User: What surface does this nanobody cover on its target, the ribosomal silencing factor RsfS from Candidatus Tectomicrobia?

Target: MLSIEEKTRICALAADSRKANGILVLDVGPLSSIADRFLICSGSSDRQVRAIADAIREELSKQGEKPLAVEGYDQGTWILIDCADLILHVFDDETREFYNLEHLWHQAAKIDVAGLSPAPVAGG

Starting nanobody: QVQLQESGGGLVQAGESLRLSCAASGGTLSDLNNGWFRQAPGKEREFVASITIFGITTYAMDFVKGRFTISRDNSKNTLYLQMNSLKPEDTAVYYCAASNRYLFGMKDSAYDYWGQGTQVTVSS

Predicted starting complex, target first:
Amino acid sequence: MLSIEEKTRICALAADSRKANGILVLDVGPLSSIADRFLICSGSSDRQVRAIADAIREELSKQGEKPLAVEGYDQGTWILIDCADLILHVFDDETREFYNLEHLWHQAAKIDVAGLSPAPVAGG
Amino acid sequence: QVQLQESGGGLVQAGESLRLSCAASGGTLSDLNNGWFRQAPGKEREFVASITIFGITTYAMDFVKGRFTISRDNSKNTLYLQMNSLKPEDTAVYYCAASNRYLFGMKDSAYDYWGQGTQVTVSS
């Protein structure tokens, strides 16, 4: 029901409300049929990672949206939330650095989210 | 229904290289997590390497330290395992596997589809 723009904004603001690190939105649709966008962010602990995921799911639920799948919740090191055209990746900081998903997808354009500051280019 | 068929196994001398292939039909490998497992006689099947739908590769650390490379050719719907510097302890039946899950797993229970296996024998 939500447009990709509304869904992206809601999820990004929900992650920000739990102090997620480095909220990054990638336009992956031109590169893959998996989804149109990835949202990548991280937390400093498994507890924070789960709290970020909970906030995202709660805000989507208020809009009548339910994820198609949620994986990795119990471990809290990499939680994936499949919202069809948007896939959310909530990592802990260490796991984010290890897999470096954003480098792997560096050809994808970055999308600015209204109400959020873009991630710093040099400090990424 | 996804069907997987391994090929490229055989008898080689220690220090040589071998490339295993896994052709898929009835589904698209790039829409699935893909993995290689192996089973030596009298041992449990063990994880070798995986590639996710996001392109993230993971290797079993202790016995594949830079010797093995997993890759996928989407135009041929084929998964590969390049095995270099082969050792007698690499002797095993190698299995191709695939999963509908988004996040990879290191246990065979995390995979939904399996090939029949291809024998690799490394002589000293």
């Amino acid at each position: 029901m939500l447009s990709i723009e509304e869904k992206t904004r809601i999820c990004a603001l929900a992650a920000d409300s739990r102090k997620a690190n480095g909220i990054l939105v990638l336009d992956v649709g031109p590169l893959s049929s998996i989804a149109d966008r990835f949202l990548i962010c991280s937390g400093s602990s498994d507890r924070q990672v789960r709290a970020i995921a909970d906030a995202i799911r709660e805000e989507l639920s208020k809009q009548g949206e339910k994820p198609l799948a949620v994986e990795g919740y119990d471990q809290g090191t990499w939680i994936l939330i499949d919202c069809a055209d948007l896939i959310l990746h909530v990592f802990d900081d260490e796991t984010r650095e290890f897999y470096n998903l954003e480098h792997l997808w560096h050809q994808a354009a970055k999308i600015d989210v209204a109400g959020l500051s873009p991630a710093p280019v040099a400090g990424g | 229904q996804v069907q997987l068929q391994e090929s490229g196994g055989g008898l080689v001398q220690a220090g040589e290289s071998l490339r295993l292939s896994c052709a898929a039909s009835g589904g698209t490998l790039s829409d699935l997590n893909n993995g290689w497992f192996r089973q030596a006689p009298g041992k449990e099947r063990e994880f070798v390497a995986s590639i996710t739908i996001f392109g993230i590769t993971t290797y079993a650390m202790d016995f594949v330290k830079g010797r093995f490379t997993i890759s996928r050719d989407n135009s041929k719907n084929t998964l590969y395992l390049q095995m270099n510097s082969l050792k007698p302890e690499d002797t095993a039946v190698y299995y191709c596997a695939a999963s509908n899950r988004y996040l990879f797993g290191m246990k065979d229970s995390a995979y939904d589809y399996w090939g029949q296996g291809t024998q690799v024998t490394v002589s000293s």

Expert: It covers a largely hydrophobic patch of strands and neighbouring helix, with acidic residues along one side, using CDR2 and CDR3. Numbering is sequential along each chain, not by an antibody scheme. All structures and binding effects here are model predictions, and experiments might show otherwise.

User: With the starting nanobody as the reference, what does p.Tyr102Phe do?

Expert: Tyr102 in CDR3 packs against the target's Glu71, Leu80 and Asp82, hydrogen-bonding to Asp82 and, through the backbone, to Glu71. Predicted binding is much weaker, with no reliable pose. Only the hydroxyl is removed, which suggests that Asp82 needs a polar partner.

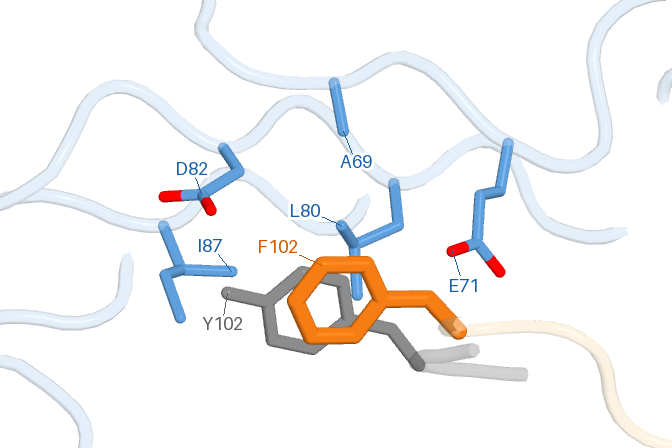
The p.Tyr102Phe change, overlaid on the reference pose near Glu71, Leu80 and Asp82, with the old side chain gray, the new one orange and target residues blue. The close-ups each come from a single predicted structure, whose polar contacts are dashed; a bond that most other predictions lack is treated as absent in the text.

User: And p.Leu103Val, next door?

Expert: Leu103 lies against the target's Glu71, Trp78 and Leu80, with a backbone hydrogen bond to Glu71. The variant underperforms in silico. Valine keeps only the packing with Glu71, probably being too short to reach the hydrophobic pair.

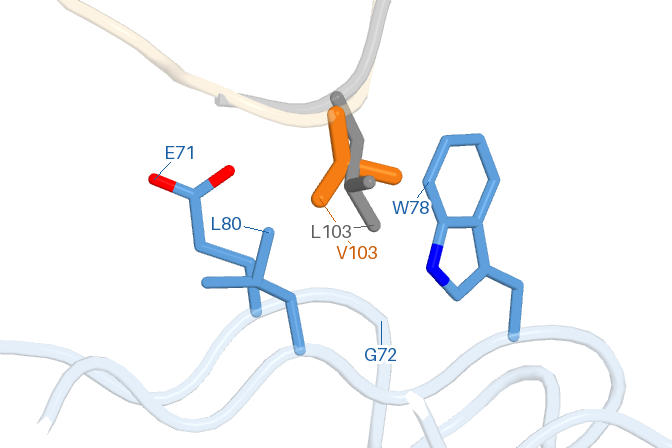
The p.Leu103Val change beside the target's Glu71, Trp78 and Leu80.

User: What about p.Asn100Lys?

Expert: Asn100 in CDR3 has no stable contact with the target. The change is predicted to be advantageous, and this variant becomes the reference. Lysine makes no stable contact either, though the binder's Tyr102 now also meets the target's Ala69. An indirect effect on loop shape or charge is possible, but the contacts do not settle it.

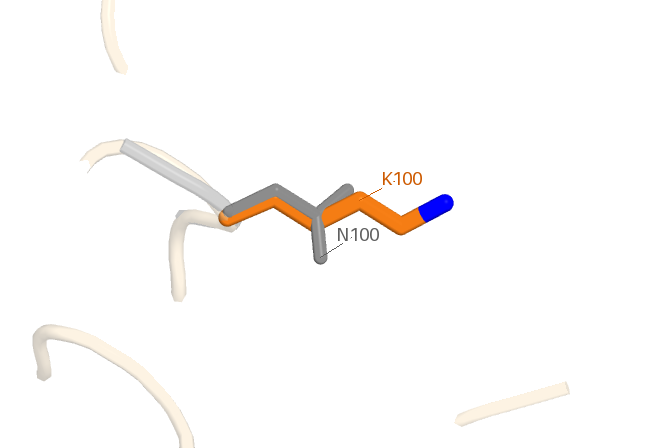
The p.Asn100Lys change, with no target residue near enough to draw.

User: How does p.Phe54Ser fare together with p.Tyr102Leu?

Expert: Phe54 in CDR2 nestles among the target's Ile34, Phe38, Trp78, Leu80, Ile87 and His89, with a backbone hydrogen bond to Trp105. Tyr102 bonds to Asp82. The pair brings a large predicted loss, and no convincing complex emerges. Serine would leave a hydrophobic pocket empty and leucine cannot bond to Asp82, so either could be responsible.

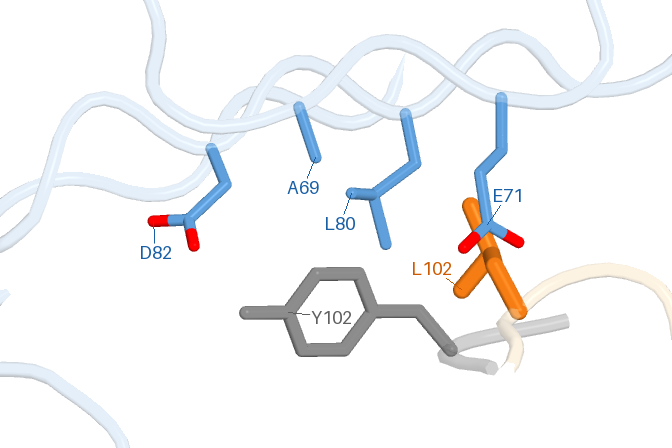
The p.Tyr102Leu change, overlaid on the reference pose near the target's Glu71, Leu80 and Asp82.

User: What happens with p.Ile53Val plus p.Leu103Ala?

Expert: Ile53 in CDR2 rests on the target's loop residue Ile34, while Leu103 covers Trp78 and Leu80. This combination is predicted to be severely damaging, leaving the pose uncertain. Both changes trim hydrophobic side chains. The earlier valine result makes position 103 a suspect, though position 53 may contribute.

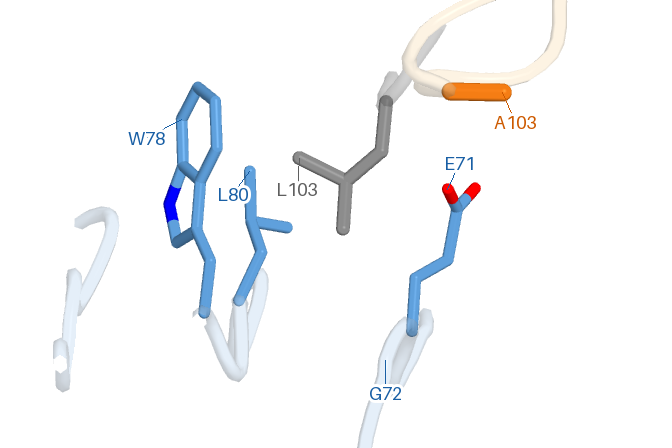
The p.Leu103Ala change, overlaid on the reference pose by the target's Glu71, Trp78 and Leu80.

User: And p.Arg101Lys?

Expert: Arg101 in CDR3 only grazes the target's Glu71. The change is predicted to be tolerated, with binding about level, and the reference stays. Lysine grazes Glu71 too, while the binder's Tyr102 loses its Ala69 contact. Keeping a long, positive side chain may be sufficient here.

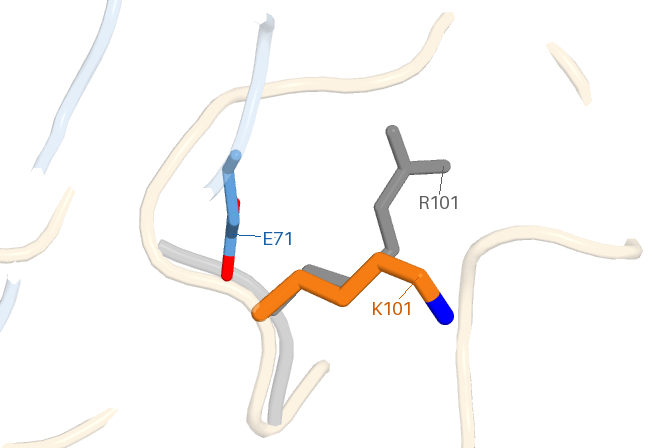
The p.Arg101Lys change next to the target's Glu71.

User: What of p.Ile56Leu with p.Arg101Ser?

Expert: Ile56 in CDR2 contacts the target's Trp78, Tyr99 and Leu101, and the binder's Arg101 sits at the edge of Glu71. The variant underperforms badly in silico and has no dependable pose. Leucine's different branching might fit poorly, or the lost charge might matter; the two cannot be separated.

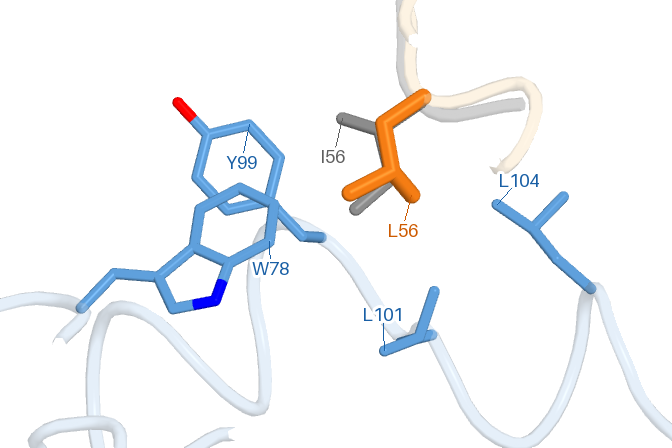
The p.Ile56Leu change, overlaid on the reference pose near the target's Trp78, Tyr99 and Leu101.

User: How does p.Tyr102Met compare?

Expert: Tyr102 touches the target's Ala69, Glu71, Leu80 and Asp82, bonding to Glu71 and Asp82. With methionine, predicted binding is far weaker. It keeps the backbone bond to Glu71 and packs against Leu80, Asp82 and Ile87, but the hydrogen bond to Asp82 is gone. Packing alone apparently cannot replace it.

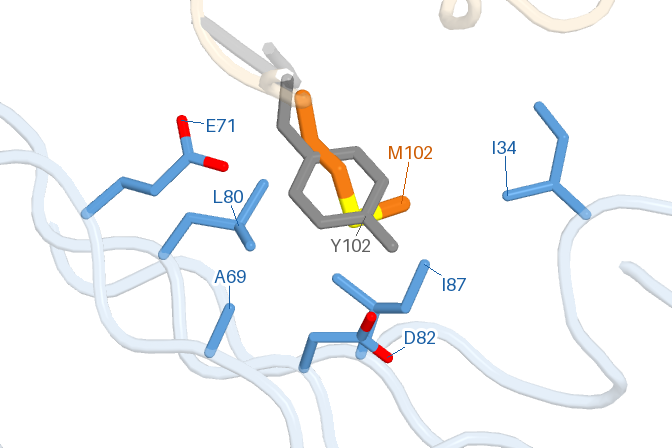
The p.Tyr102Met change among the target's Glu71, Leu80, Asp82 and Ile87.

User: And p.Phe54Leu combined with p.Tyr102Asn?

Expert: Phe54 fills the pocket around the target's Phe38 and Trp78, and Tyr102 reaches Asp82. The predicted loss is large, with no trustworthy pose. Leucine may underfill the pocket, and asparagine, although polar, may be too short for Asp82. Neither is tested alone.

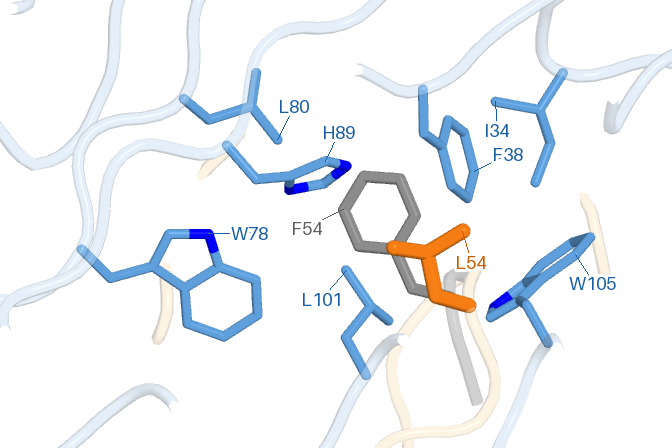
The p.Phe54Leu change, overlaid on the reference pose among the target's Phe38, Trp78, Leu80 and His89.

User: What does p.Arg101Tyr do?

Expert: Arg101 has just its faint contact with the target's Glu71. Tyrosine is predicted to be highly damaging, and the binder finds no clear placement. So slight a contact does not explain that. Since lysine is tolerated, positive charge near the acidic residues may matter, or the ring may distort CDR3.

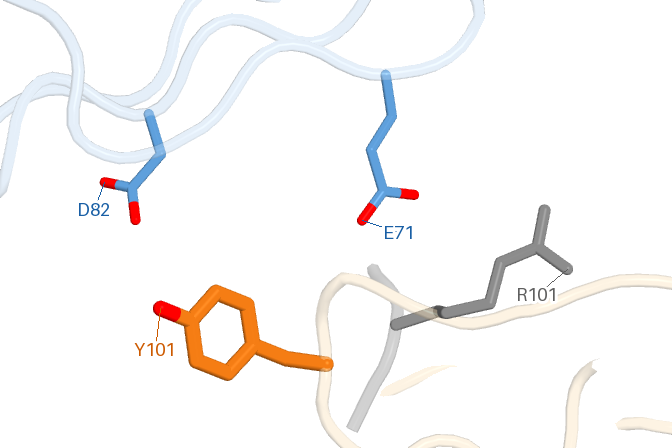
The p.Arg101Tyr change, overlaid on the reference pose near the target's Glu71 and Asp82.

User: How about p.Asn33Ser with p.Ile56Val?

Expert: Asn33 in CDR1 makes no lasting target contact, while Ile56 meets the target's Trp78, Tyr99 and Leu101. This variant outperforms the reference in silico and replaces it. Ser33 also stays off the target. Val56 keeps Trp78 and Tyr99 and trades the target's Leu101 for Leu104, and the binder's Tyr102 loses Ala69. The smaller branched side chain may sit better against the helical residues, but Ser33 could be helping indirectly.

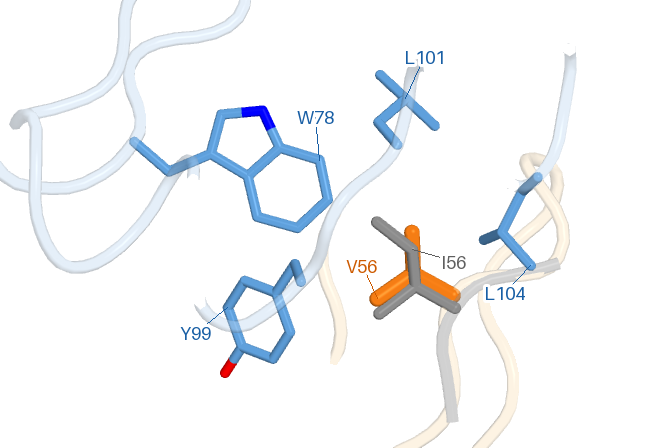
The p.Ile56Val change beside the target's Trp78, Tyr99, Leu101 and Leu104.

User: What about p.Arg101Lys together with p.Tyr102Lys?

Expert: Arg101 skims the target's Glu71, and Tyr102 packs on Glu71, Leu80 and Asp82, with its two hydrogen bonds. Predicted binding is stronger, so both changes enter the reference. Lys101 still only skims Glu71. Lys102 retains the backbone bond and the Leu80 contact and forms a salt bridge with Asp82, while the binder's Phe104 gains contact with Trp78. Because p.Arg101Lys alone was neutral in an earlier reference, the salt bridge is the likelier cause, though it is not isolated.

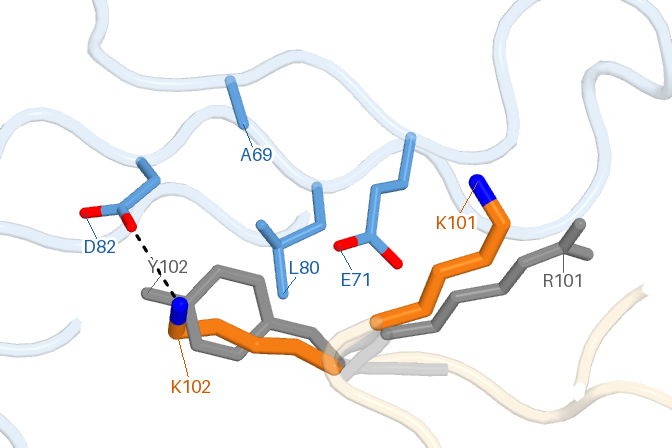
The p.Arg101Lys and p.Tyr102Lys changes near the target's Glu71, Leu80 and Asp82.

User: And p.Lys102Met plus p.Phe104Ala?

Expert: Lys102 pairs with the target's Asp82, and Phe104 in CDR3 leans on Trp78 and Tyr99. The result is a predicted loss. Met102 keeps the Glu71 backbone bond and Leu80 packing but has no salt bridge, and Ala104 makes no stable contact. Losing the charge pair, the aromatic packing or both could account for it.

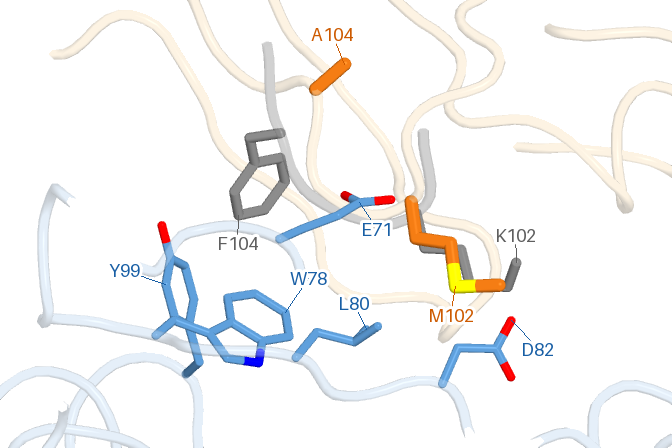
The p.Lys102Met and p.Phe104Ala changes by the target's Trp78, Leu80, Asp82 and Tyr99.

User: What comes of p.Ile53Gly with p.Thr58Ala?

Expert: Both are in CDR2, where Ile53 packs against the target's Ile34 and Thr58 just brushes Tyr99. In silico, the variant underperforms by a wide margin. Gly53 hardly reaches Ile34, and Ala58 lightly touches Trp78 and Tyr99. Lost packing and a floppier loop at position 53 are plausible causes, although alanine may share the blame.

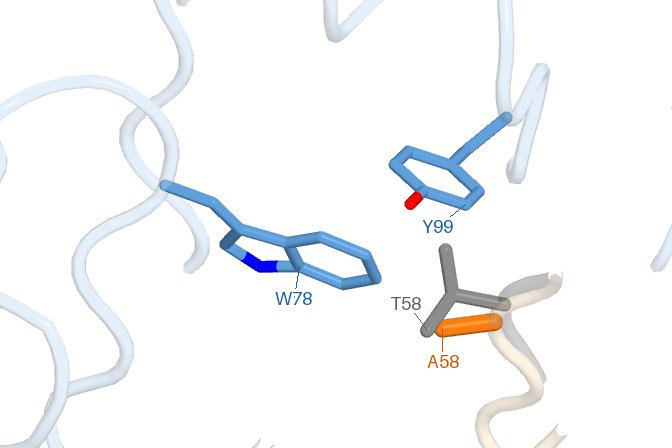
The p.Thr58Ala change near the target's Trp78 and Tyr99, with the reference overlaid on the variant's pose.

User: And p.Phe54Trp with p.Val56Ile?

Expert: Phe54 occupies the pocket of the target's Phe38, Trp78, Leu80, Ile87 and His89, while Val56 contacts Trp78, Tyr99 and Leu104. Predicted binding is much weaker, and the pose is unreliable. Isoleucine was compatible with earlier references, so crowding by tryptophan seems the likelier problem.

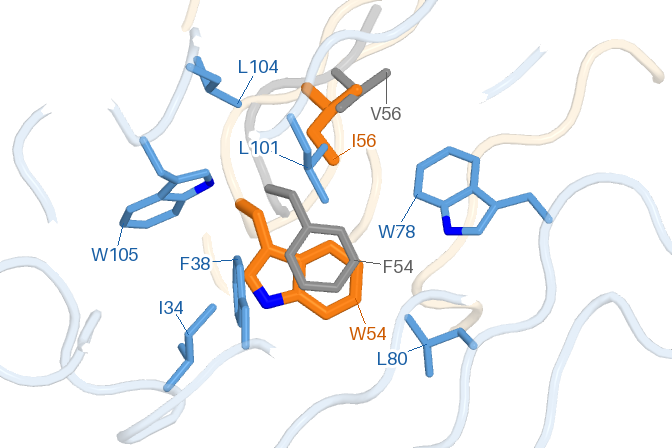
The p.Phe54Trp and p.Val56Ile changes near the target's Phe38, Trp78, Leu80 and Leu104.

User: Which design is best overall?

Expert: The one carrying p.Asn33Ser, p.Ile56Val, p.Asn100Lys, p.Arg101Lys and p.Tyr102Lys. It far outperforms the starting nanobody in silico, with a confidently modelled interface.

Final nanobody: QVQLQESGGGLVQAGESLRLSCAASGGTLSDLSNGWFRQAPGKEREFVASITIFGVTTYAMDFVKGRFTISRDNSKNTLYLQMNSLKPEDTAVYYCAASKKKLFGMKDSAYDYWGQGTQVTVSS

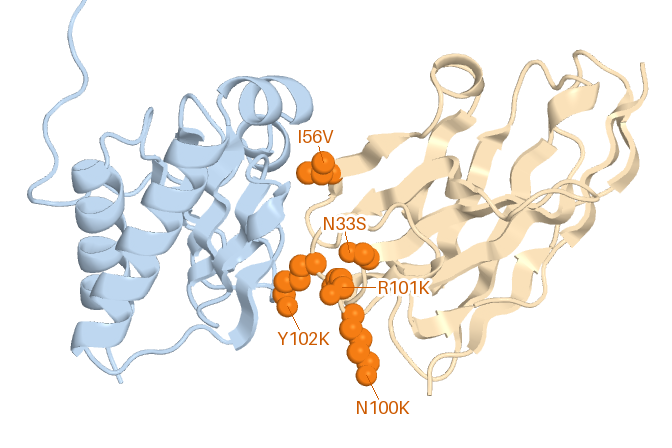
The final complex, with the target pale blue, the binder pale orange and side chains that differ from the start as orange spheres.

User: So what does this target want from a binder?

Expert: The predictions favor hydrophobic cover around the target's Trp78 and Leu80, plus a long polar partner for Asp82. In CDR2, that means Phe54 in the pocket, Ile53 against the target's Ile34, and a compact branched residue such as Val56 by Tyr99. In CDR3, it means lysine or tyrosine at 102, Leu103 reaching Trp78 and Leu80, and Phe104 against Trp78 and Tyr99, with backbone bonds from 102 and 103 to Glu71. Lysine at 100 and a positive residue at 101 are also favored, despite little direct contact.

They disfavor nonpolar side chains at binder position 102, tyrosine at 101 and shortening Leu103. Resizing Phe54 or trimming Ile53 or Phe104 also looks risky, though that evidence comes only from paired changes.